Biochemist: The target is a DUF3224 domain-containing protein from Maritalea, possibly just one domain of it: MKLSGTYTHFAWDETVVKQINDQQKLSEALVKEEFDGDLKGSASIKMQIFYCEEGTAQYHGFRLFNGTLKGEQGTLTILETGTWTKDKATTNWQIVEGSGTGAFEGATGNGGYEAGHTKQVDWHLELTR

The starting nanobody, numbered sequentially along its chain, is: QVQLVESGGRLVQTGGSLRLSCAASGDTFGINTFGWFRQAPGKEREFVAAIRRFFYYEYYADSVAGRFTISRDNAKNTVALQMNSLKPEDTAIYYCAAGNNVREESTVAYWGQGTQVTVSS

Predicted starting complex, target first:
Amino acid sequence: MKLSGTYTHFAWDETVVKQINDQQKLSEALVKEEFDGDLKGSASIKMQIFYCEEGTAQYHGFRLFNGTLKGEQGTLTILETGTWTKDKATTNWQIVEGSGTGAFEGATGNGGYEAGHTKQVDWHLELTR
Amino acid sequence: QVQLVESGGRLVQTGGSLRLSCAASGDTFGINTFGWFRQAPGKEREFVAAIRRFFYYEYYADSVAGRFTISRDNAKNTVALQMNSLKPEDTAIYYCAAGNNVREESTVAYWGQGTQVTVSS
């Protein structure tokens, strides 16, 4: 089934793990998010973010979603990987197989988003169960 | 090296509005967050508001939440602070700030020179 919606960040706690030089650093972030649309609820993601070159970064993390799939309650873990290149984030999502509970039991699938510097992120997810 | 230049500070009446602007120039690579601090006479410099550069997130000190709005113009590389419902307690020098985490003075990497805001009764 094809799912879509939005999310926003409502908490961002980021710590520099290692400053490599004036431009490059590795950070860790704990980010809290509110989801709306076909997935409605809250999530948290623990990310590592490597700031590389002018306006670029690479990141990955596990997003723990708790909420509803079209009104049915469950939880789901999504692996996020992506890059920030100048003005835009390009992100791939992969459902962690075996992570789903309730509405997400047996769920697999992929999705992601492309987002500029905007409050709302428009995401898509193709879910199979 | 980054330079931050504030503008827009002036005298305004209680209940009025004012918009501050901060222009960032130089090598802004590696800066994650832009924000504002303020310092009233005889007080320590305190956090006002911040906005992230890469992933969108904005946050405010409790004393200004609901009255002040921070925004960023990517095209002009500027950060703005819209201040509404101003009170005499908002009288201060307002400083633009930049760094990885703009929450405490110690986390700020770059400061502007400051712009004076005076709110009269």

Structural biologist: All the structures and binding effects we discuss are computed predictions, and none is a measurement.

Biochemist: In the binder's CDR2, Phe54 rests against the target's Tyr51, Gly55 and Trp84. Is p.Phe54Leu something I'd regret ordering, binding-wise?

Structural biologist: Not really; predicted binding is about unchanged. Leucine reaches the same target residues, which suggests this patch accepts a hydrophobic side chain without a ring. We keep Phe54.

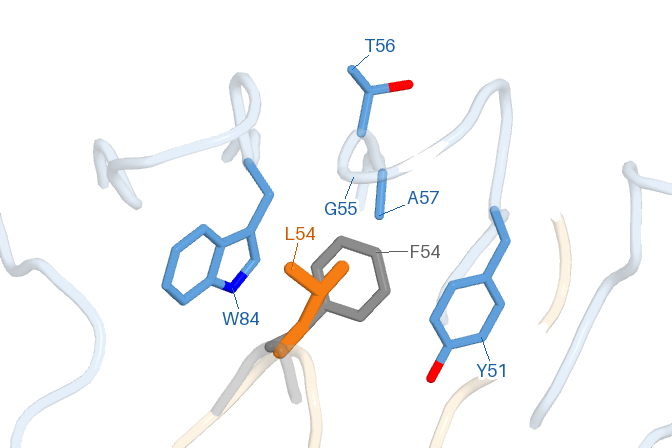
The p.Phe54Leu edit near target Tyr51, Gly55 and Trp84, with the old side chain gray, the new one orange and target residues blue. Throughout, dashed lines are the polar contacts of just the one model drawn; only those that persist from model to model count as bonds in the text.

Biochemist: Phe29, in CDR1, lies against target Gln23, Glu53 and Glu54. Does the p.Phe29Tyr mutant outperform the best design so far?

Structural biologist: Yes, it is predicted to bind better, so Tyr29 is carried forward. The ring keeps target Gln23 and Glu54 and trades Glu53 for Gly55. A hydroxyl may suit these polar loops, though no new hydrogen bond appears.

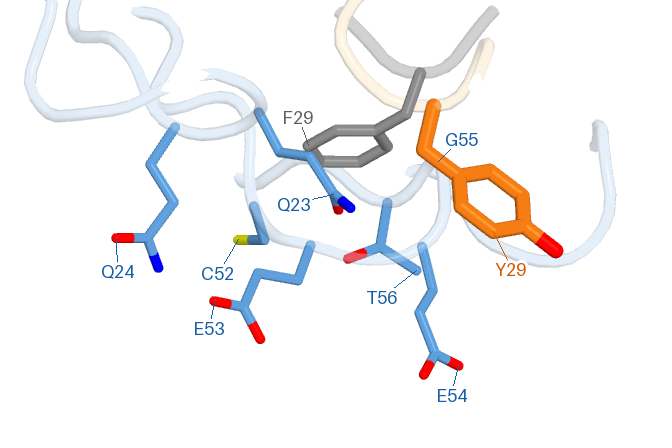
The p.Phe29Tyr edit beside target Gln23, Glu53, Glu54 and Gly55.

Biochemist: Tell me whether p.Tyr29Ser, which removes that ring from target Gln23, Glu54 and Gly55, raises, lowers or preserves binding.

Structural biologist: It roughly preserves it in the prediction. Serine reaches only target Gln23, so the ring's wider contact seems dispensable, and the shared hydroxyl may matter more. Tyr29 stays.

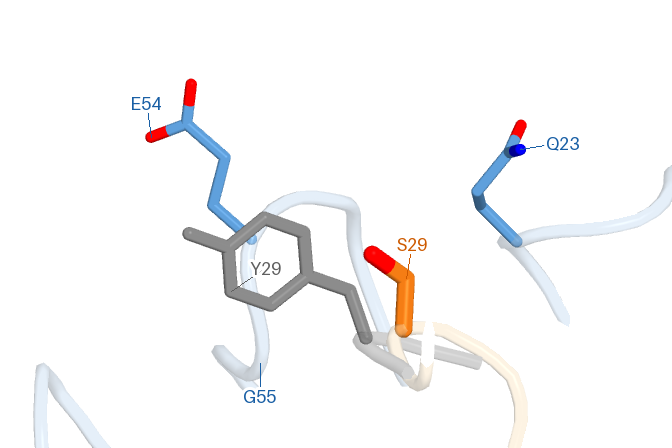
The p.Tyr29Ser edit with target Gln23, Glu54 and Gly55.

Biochemist: Arg53, in CDR2, only grazes target Gly55, Trp84 and His117. Would I regret ordering p.Arg53Trp?

Structural biologist: Probably; computed binding gets worse, and we keep arginine. Tryptophan settles against target His117, with a backbone hydrogen bond to it. However, binder Gly30 loses its backbone bond to target Lys25, Ile51 leaves target His117, and Phe55 leaves target Trp84. The bulky ring may unsettle its neighbours in this design.

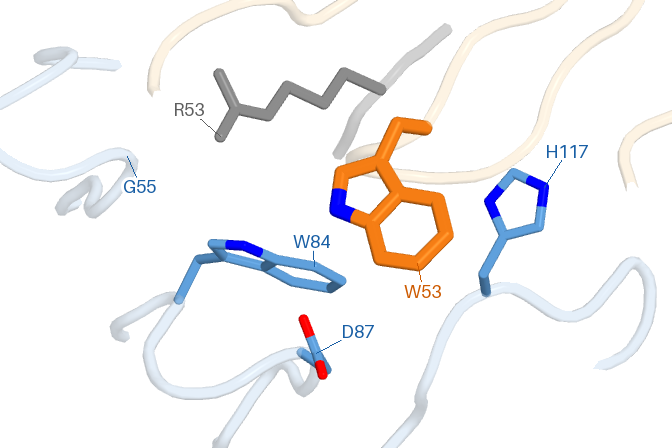
The p.Arg53Trp edit among target Gly55, Trp84, Asp87 and His117.

Biochemist: Asp27, in CDR1, hydrogen-bonds to target Gln23. Does p.Asp27Thr beat the best design so far?

Structural biologist: No, they are predicted to perform alike. Threonine makes no lasting contact with the target, so that bond probably contributes little, as is common where water competes for polar groups. Asp27 remains.

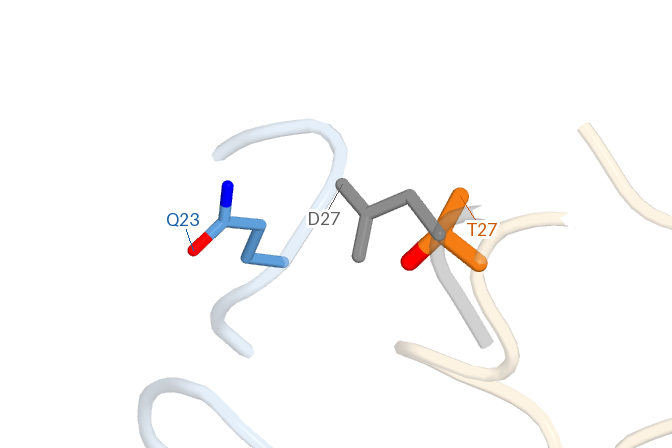
The p.Asp27Thr edit near target Gln23.

Biochemist: The binder's Tyr59, in CDR2, leans on target Trp12 and hydrogen-bonds to its backbone. Does p.Tyr59Asn raise, lower or preserve binding?

Structural biologist: It preserves modelled binding, more or less. The shorter asparagine has no consistent target partner, so I infer that this position plays a minor role. We stay with tyrosine.

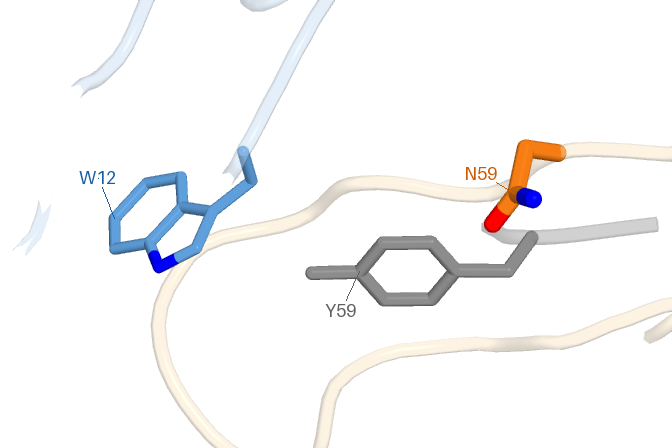
The p.Tyr59Asn edit near target Trp12.

Biochemist: Tyr56, also in CDR2, lies along the target loop of His117, Thr118 and Lys119. Is p.Tyr56Met an order I'd regret?

Structural biologist: Probably; predicted binding is far worse, and the edit is dropped. The mutant has no reliable placement on the target, so I can't describe its contacts. Perhaps the loop needs a flat, rigid ring that flexible methionine cannot imitate.

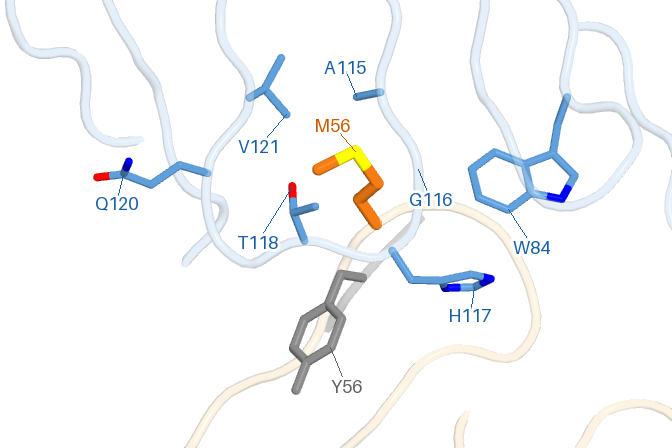
The p.Tyr56Met edit with target Trp84, His117, Thr118 and their neighbours.

Biochemist: Asn32, in CDR1, touches target Tyr51, while Phe54 meets target Tyr51, Gly55, Thr56 and Trp84. Does a mutant with p.Asn32Val and p.Phe54Tyr outperform the best design so far?

Structural biologist: Yes, the prediction improves, and both edits are carried forward. Val32 still touches target Tyr51, and Tyr54 keeps the old ring's partners except Thr56. Valine may make a better nonpolar neighbour for an aromatic ring, but this mutant alone can't apportion the credit.

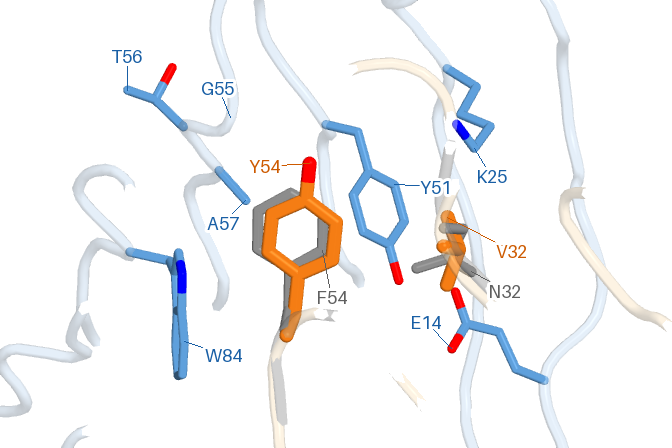
The p.Asn32Val and p.Phe54Tyr edits around target Tyr51, Gly55, Thr56 and Trp84.

Biochemist: Tyr29 contacts target Gln23, Glu54 and Gly55, and CDR2's Tyr57 covers the target strand from His9 to Trp12. Which way does binding go with p.Tyr29Asn plus p.Tyr57Trp?

Structural biologist: It falls a long way in the prediction, so neither is kept. Asn29 loses target Gly55, Trp57 covers the same stretch of strand, and binder Phe55 leaves target Ala89 and Tyr113. These modest shifts don't explain so large a drop, and either edit could be responsible.

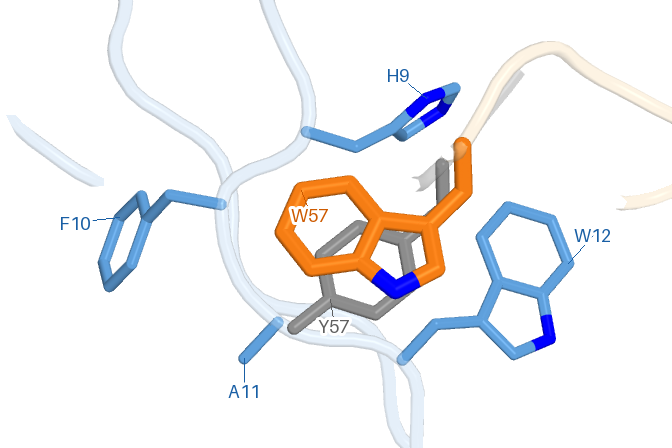
The p.Tyr57Trp edit over target His9, Phe10, Ala11 and Trp12.

Biochemist: Arg52, in CDR2, lies against target Trp12, forms a salt bridge with Glu14, hydrogen-bonds to Tyr51 and makes a backbone bond with His117. Binder Arg53 just brushes His117. Would I regret p.Arg52Asn with p.Arg53Trp?

Structural biologist: Probably; expected binding is far worse, with no trustworthy binding arrangement, and the pair is discarded. Asparagine lacks the reach and charge for that salt bridge, which makes losing Arg52 a plausible cause, although the edits aren't separated here.

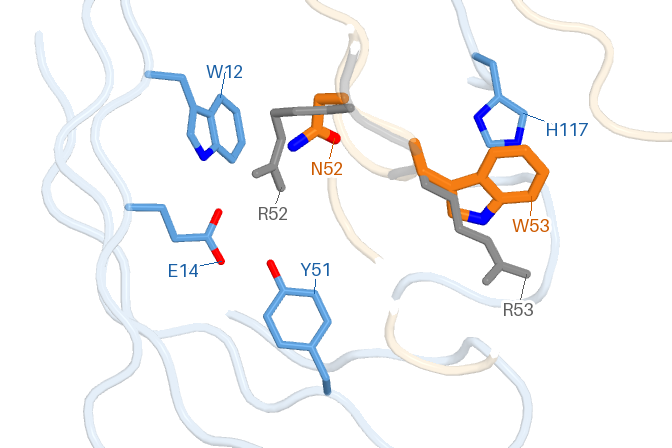
The p.Arg52Asn and p.Arg53Trp edits with target Trp12, Glu14, Tyr51 and His117.

Biochemist: Back to Tyr29, against target Gln23, Glu54 and Gly55. Does p.Tyr29Arg outdo the best design so far?

Structural biologist: No, it is predicted to underperform, so tyrosine stays. Arginine keeps those partners and even adds a salt bridge to target Glu54. The contacts don't account for the loss, though a salt bridge may fail to repay the cost of stripping water from charges and immobilizing a long side chain.

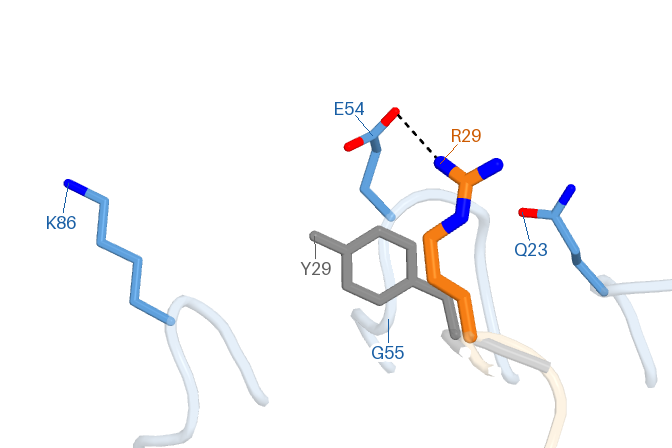
The p.Tyr29Arg edit with target Gln23, Glu54, Gly55 and Lys86.

Biochemist: Tyr57 spans target His9, Phe10, Ala11 and Trp12. Say whether p.Tyr57Val raises, lowers or preserves binding.

Structural biologist: It lowers predicted binding, and we keep Tyr57. Valine reaches only target Trp12. Binder Arg52 also loses its hydrogen bond to target Tyr51, and CDR3's Asn100 lets go of target Gln19 and Lys25. Valine is probably too small to cover this strand.

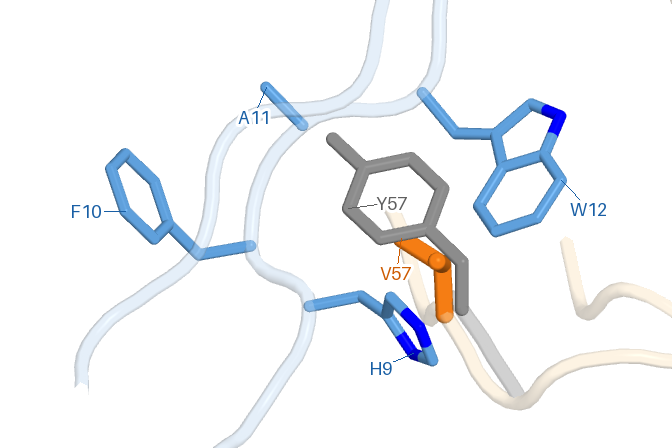
The p.Tyr57Val edit over target His9, Phe10, Ala11 and Trp12.

Biochemist: Tyr56 sits along target His117, Thr118 and Lys119, with a backbone hydrogen bond to His9. Would p.Tyr56Arg be a regrettable order?

Structural biologist: Probably; computed binding is far worse, and the complex can't be modelled with confidence. Tyr56 is retained. A positive charge near target Lys119 may be unwelcome, but neutral methionine fares badly too, so losing the tyrosine ring is the simpler explanation.

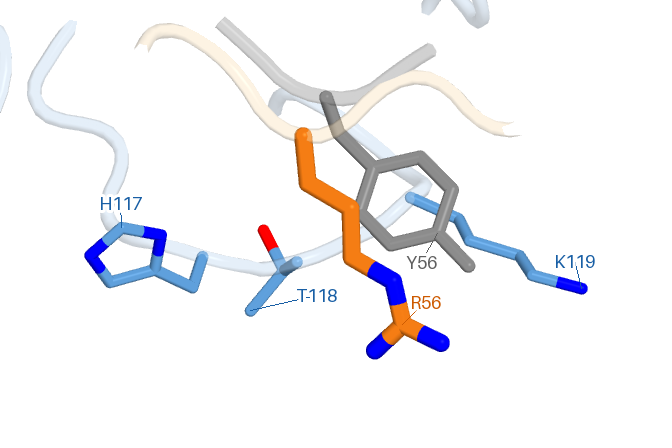
The p.Tyr56Arg edit beside target His117, Thr118 and Lys119.

Biochemist: With Val32 and Tyr54 now in place, Arg53 only skims target His117. Does p.Arg53Trp on its own outperform the best design so far?

Structural biologist: Yes, here it is predicted to bind better, and Trp53 is carried forward. It makes only glancing contact with target Trp84, Asp87 and His117. Binder Phe55 gains a backbone hydrogen bond to target His117 while leaving His9, Ala89 and Tyr113, and binder Tyr59 engages target Trp12. The benefit may come from reseating CDR2. Since the same edit hurts in the earlier design, its effect appears to depend on positions 32 and 54, either or both.

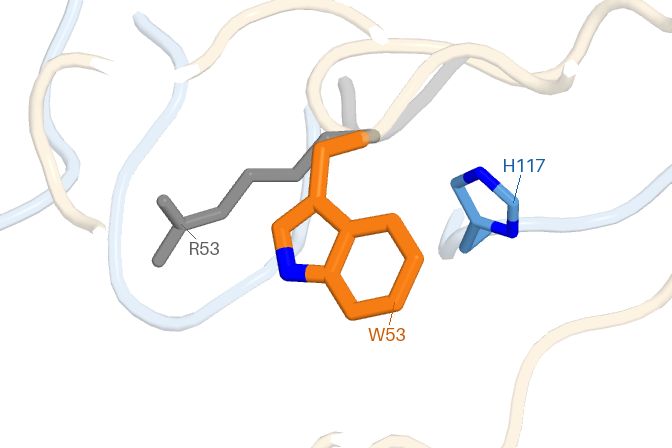
The p.Arg53Trp edit near target His117.

Biochemist: Tyr29 still meets target Gln23, Glu54 and Gly55, and Arg52 still engages target Trp12, Glu14, Tyr51 and His117. What do p.Tyr29Phe and p.Arg52Ser together do to binding?

Structural biologist: They lower it greatly in the prediction, leaving no dependable model of the complex, and neither is kept. I suspect the loss of Arg52, since the starting design has a defined interface with Phe29, but neither edit is isolated in this background.

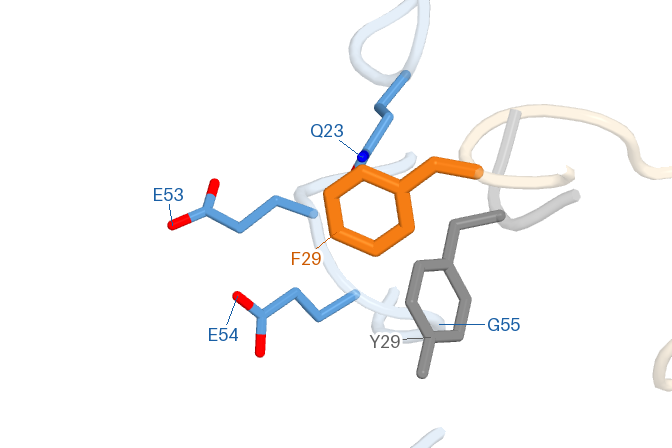
The p.Tyr29Phe edit near target Gln23, Glu53, Glu54 and Gly55, with the mutant laid onto the earlier design's pose.

Biochemist: Val32 rests against target Tyr51. Would I regret restoring the original residue with p.Val32Asn?

Structural biologist: Probably; modelled binding gets worse, so valine stays. Asparagine keeps that contact and adds hydrogen bonds to target Glu14 and Tyr51, yet binder Phe55 loses its backbone bond to target His117. This isolates a benefit from Val32 in the current design, perhaps because a nonpolar group is cheaper to bury than an amide.

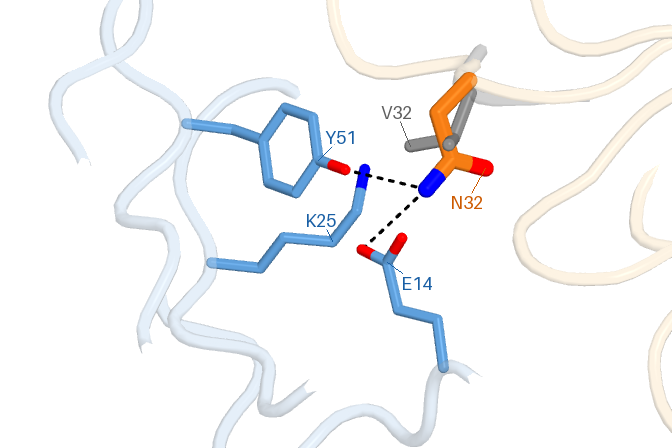
The p.Val32Asn edit with target Glu14, Lys25 and Tyr51.

Biochemist: Does p.Val32Trp, at that same contact with target Tyr51, outperform the best design so far?

Structural biologist: No, it is predicted to underperform by a wide margin, and Val32 remains. Tryptophan spreads across target Tyr51, Gly55, Thr56 and Ala57, but binder Asp27 and Tyr29 lose target Gln23, and Tyr29 also loses Gly55. The large ring probably pushes CDR1 out of position.

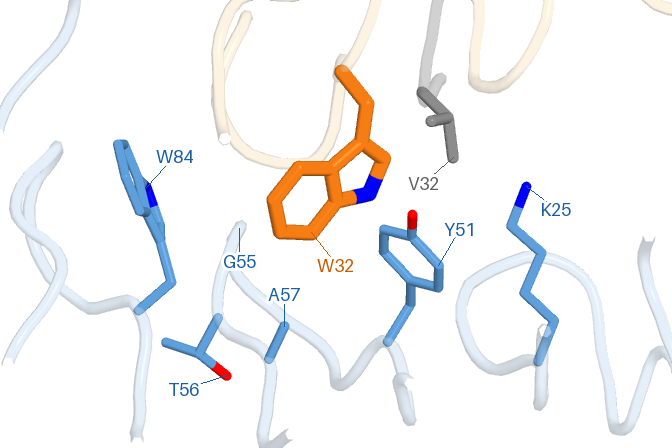
The p.Val32Trp edit among target Tyr51, Gly55, Thr56 and Ala57.

Biochemist: In the design carrying Trp53, Tyr29 contacts target Gln23, Glu54 and Gly55. Does p.Tyr29Arg raise, lower or preserve binding here?

Structural biologist: It lowers predicted binding, so Tyr29 stays. Arginine touches target Gln23 and Glu54, this time without a salt bridge. Binder Asp27, Phe55 and Tyr59 lose their hydrogen bonds to target Gln23, His117 and Trp12, respectively. A long, positive side chain seems a poor fit in both backgrounds.

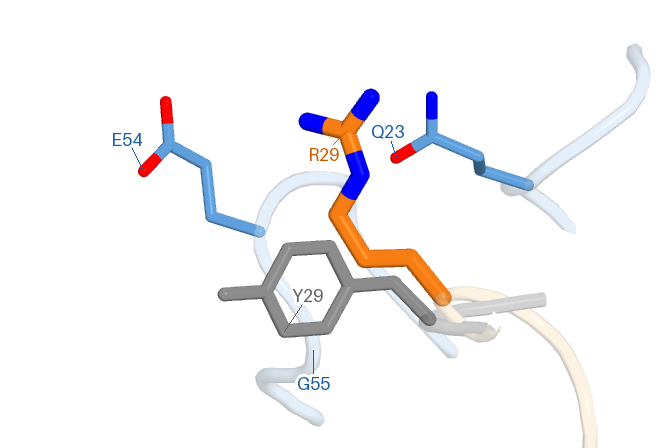
The p.Tyr29Arg edit with target Gln23, Glu54 and Gly55.

Biochemist: Which design is best overall?

Structural biologist: The one with p.Phe29Tyr, p.Asn32Val, p.Arg53Trp and p.Phe54Tyr. It is predicted to bind far better than the start, with a confidently modelled interface. Its sequence is: QVQLVESGGRLVQTGGSLRLSCAASGDTYGIVTFGWFRQAPGKEREFVAAIRWYFYYEYYADSVAGRFTISRDNAKNTVALQMNSLKPEDTAIYYCAAGNNVREESTVAYWGQGTQVTVSS

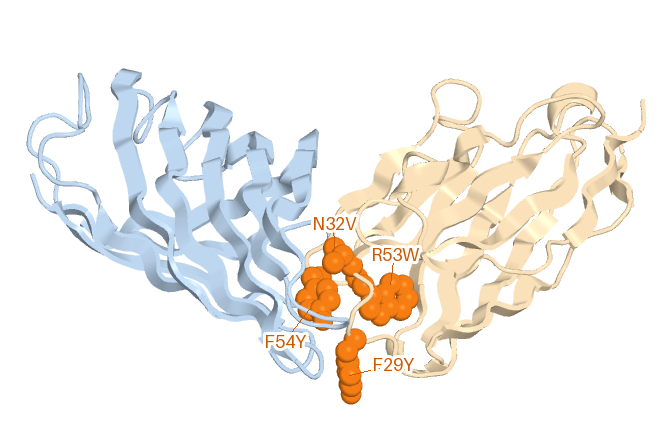
The whole final complex, with the target pale blue, the binder pale orange and side chains that differ from the start as orange spheres.

Biochemist: So what does this target want from a binder?

Structural biologist: The predictions favor an interface carried by an aromatic-rich CDR2. They favor Tyr56 along the target's His117 to Lys119 loop, and Tyr57 across its His9 to Trp12 strand. Arg52 looks central, pairing with target Glu14 beside Trp12, though it is only ever replaced alongside another edit. Phe55, never varied, sits against target Trp12, Tyr59 and Trp84.

Around target Tyr51, they favor a compact nonpolar residue at binder position 32 and accept a hydrophobic or aromatic one at 54. Trp53 helps with Val32 and Tyr54 present, but hurts without that pair. Position 29 does best with an uncharged, hydroxyl-bearing tyrosine or serine, while binder positions 27 and 59 appear tolerant.

They argue against methionine or arginine at 56, valine at 57, tryptophan or asparagine at 32, arginine at 29, and probably short replacements for Arg52. An added salt bridge, hydrogen bond or broader contact is not enough by itself to improve predicted binding.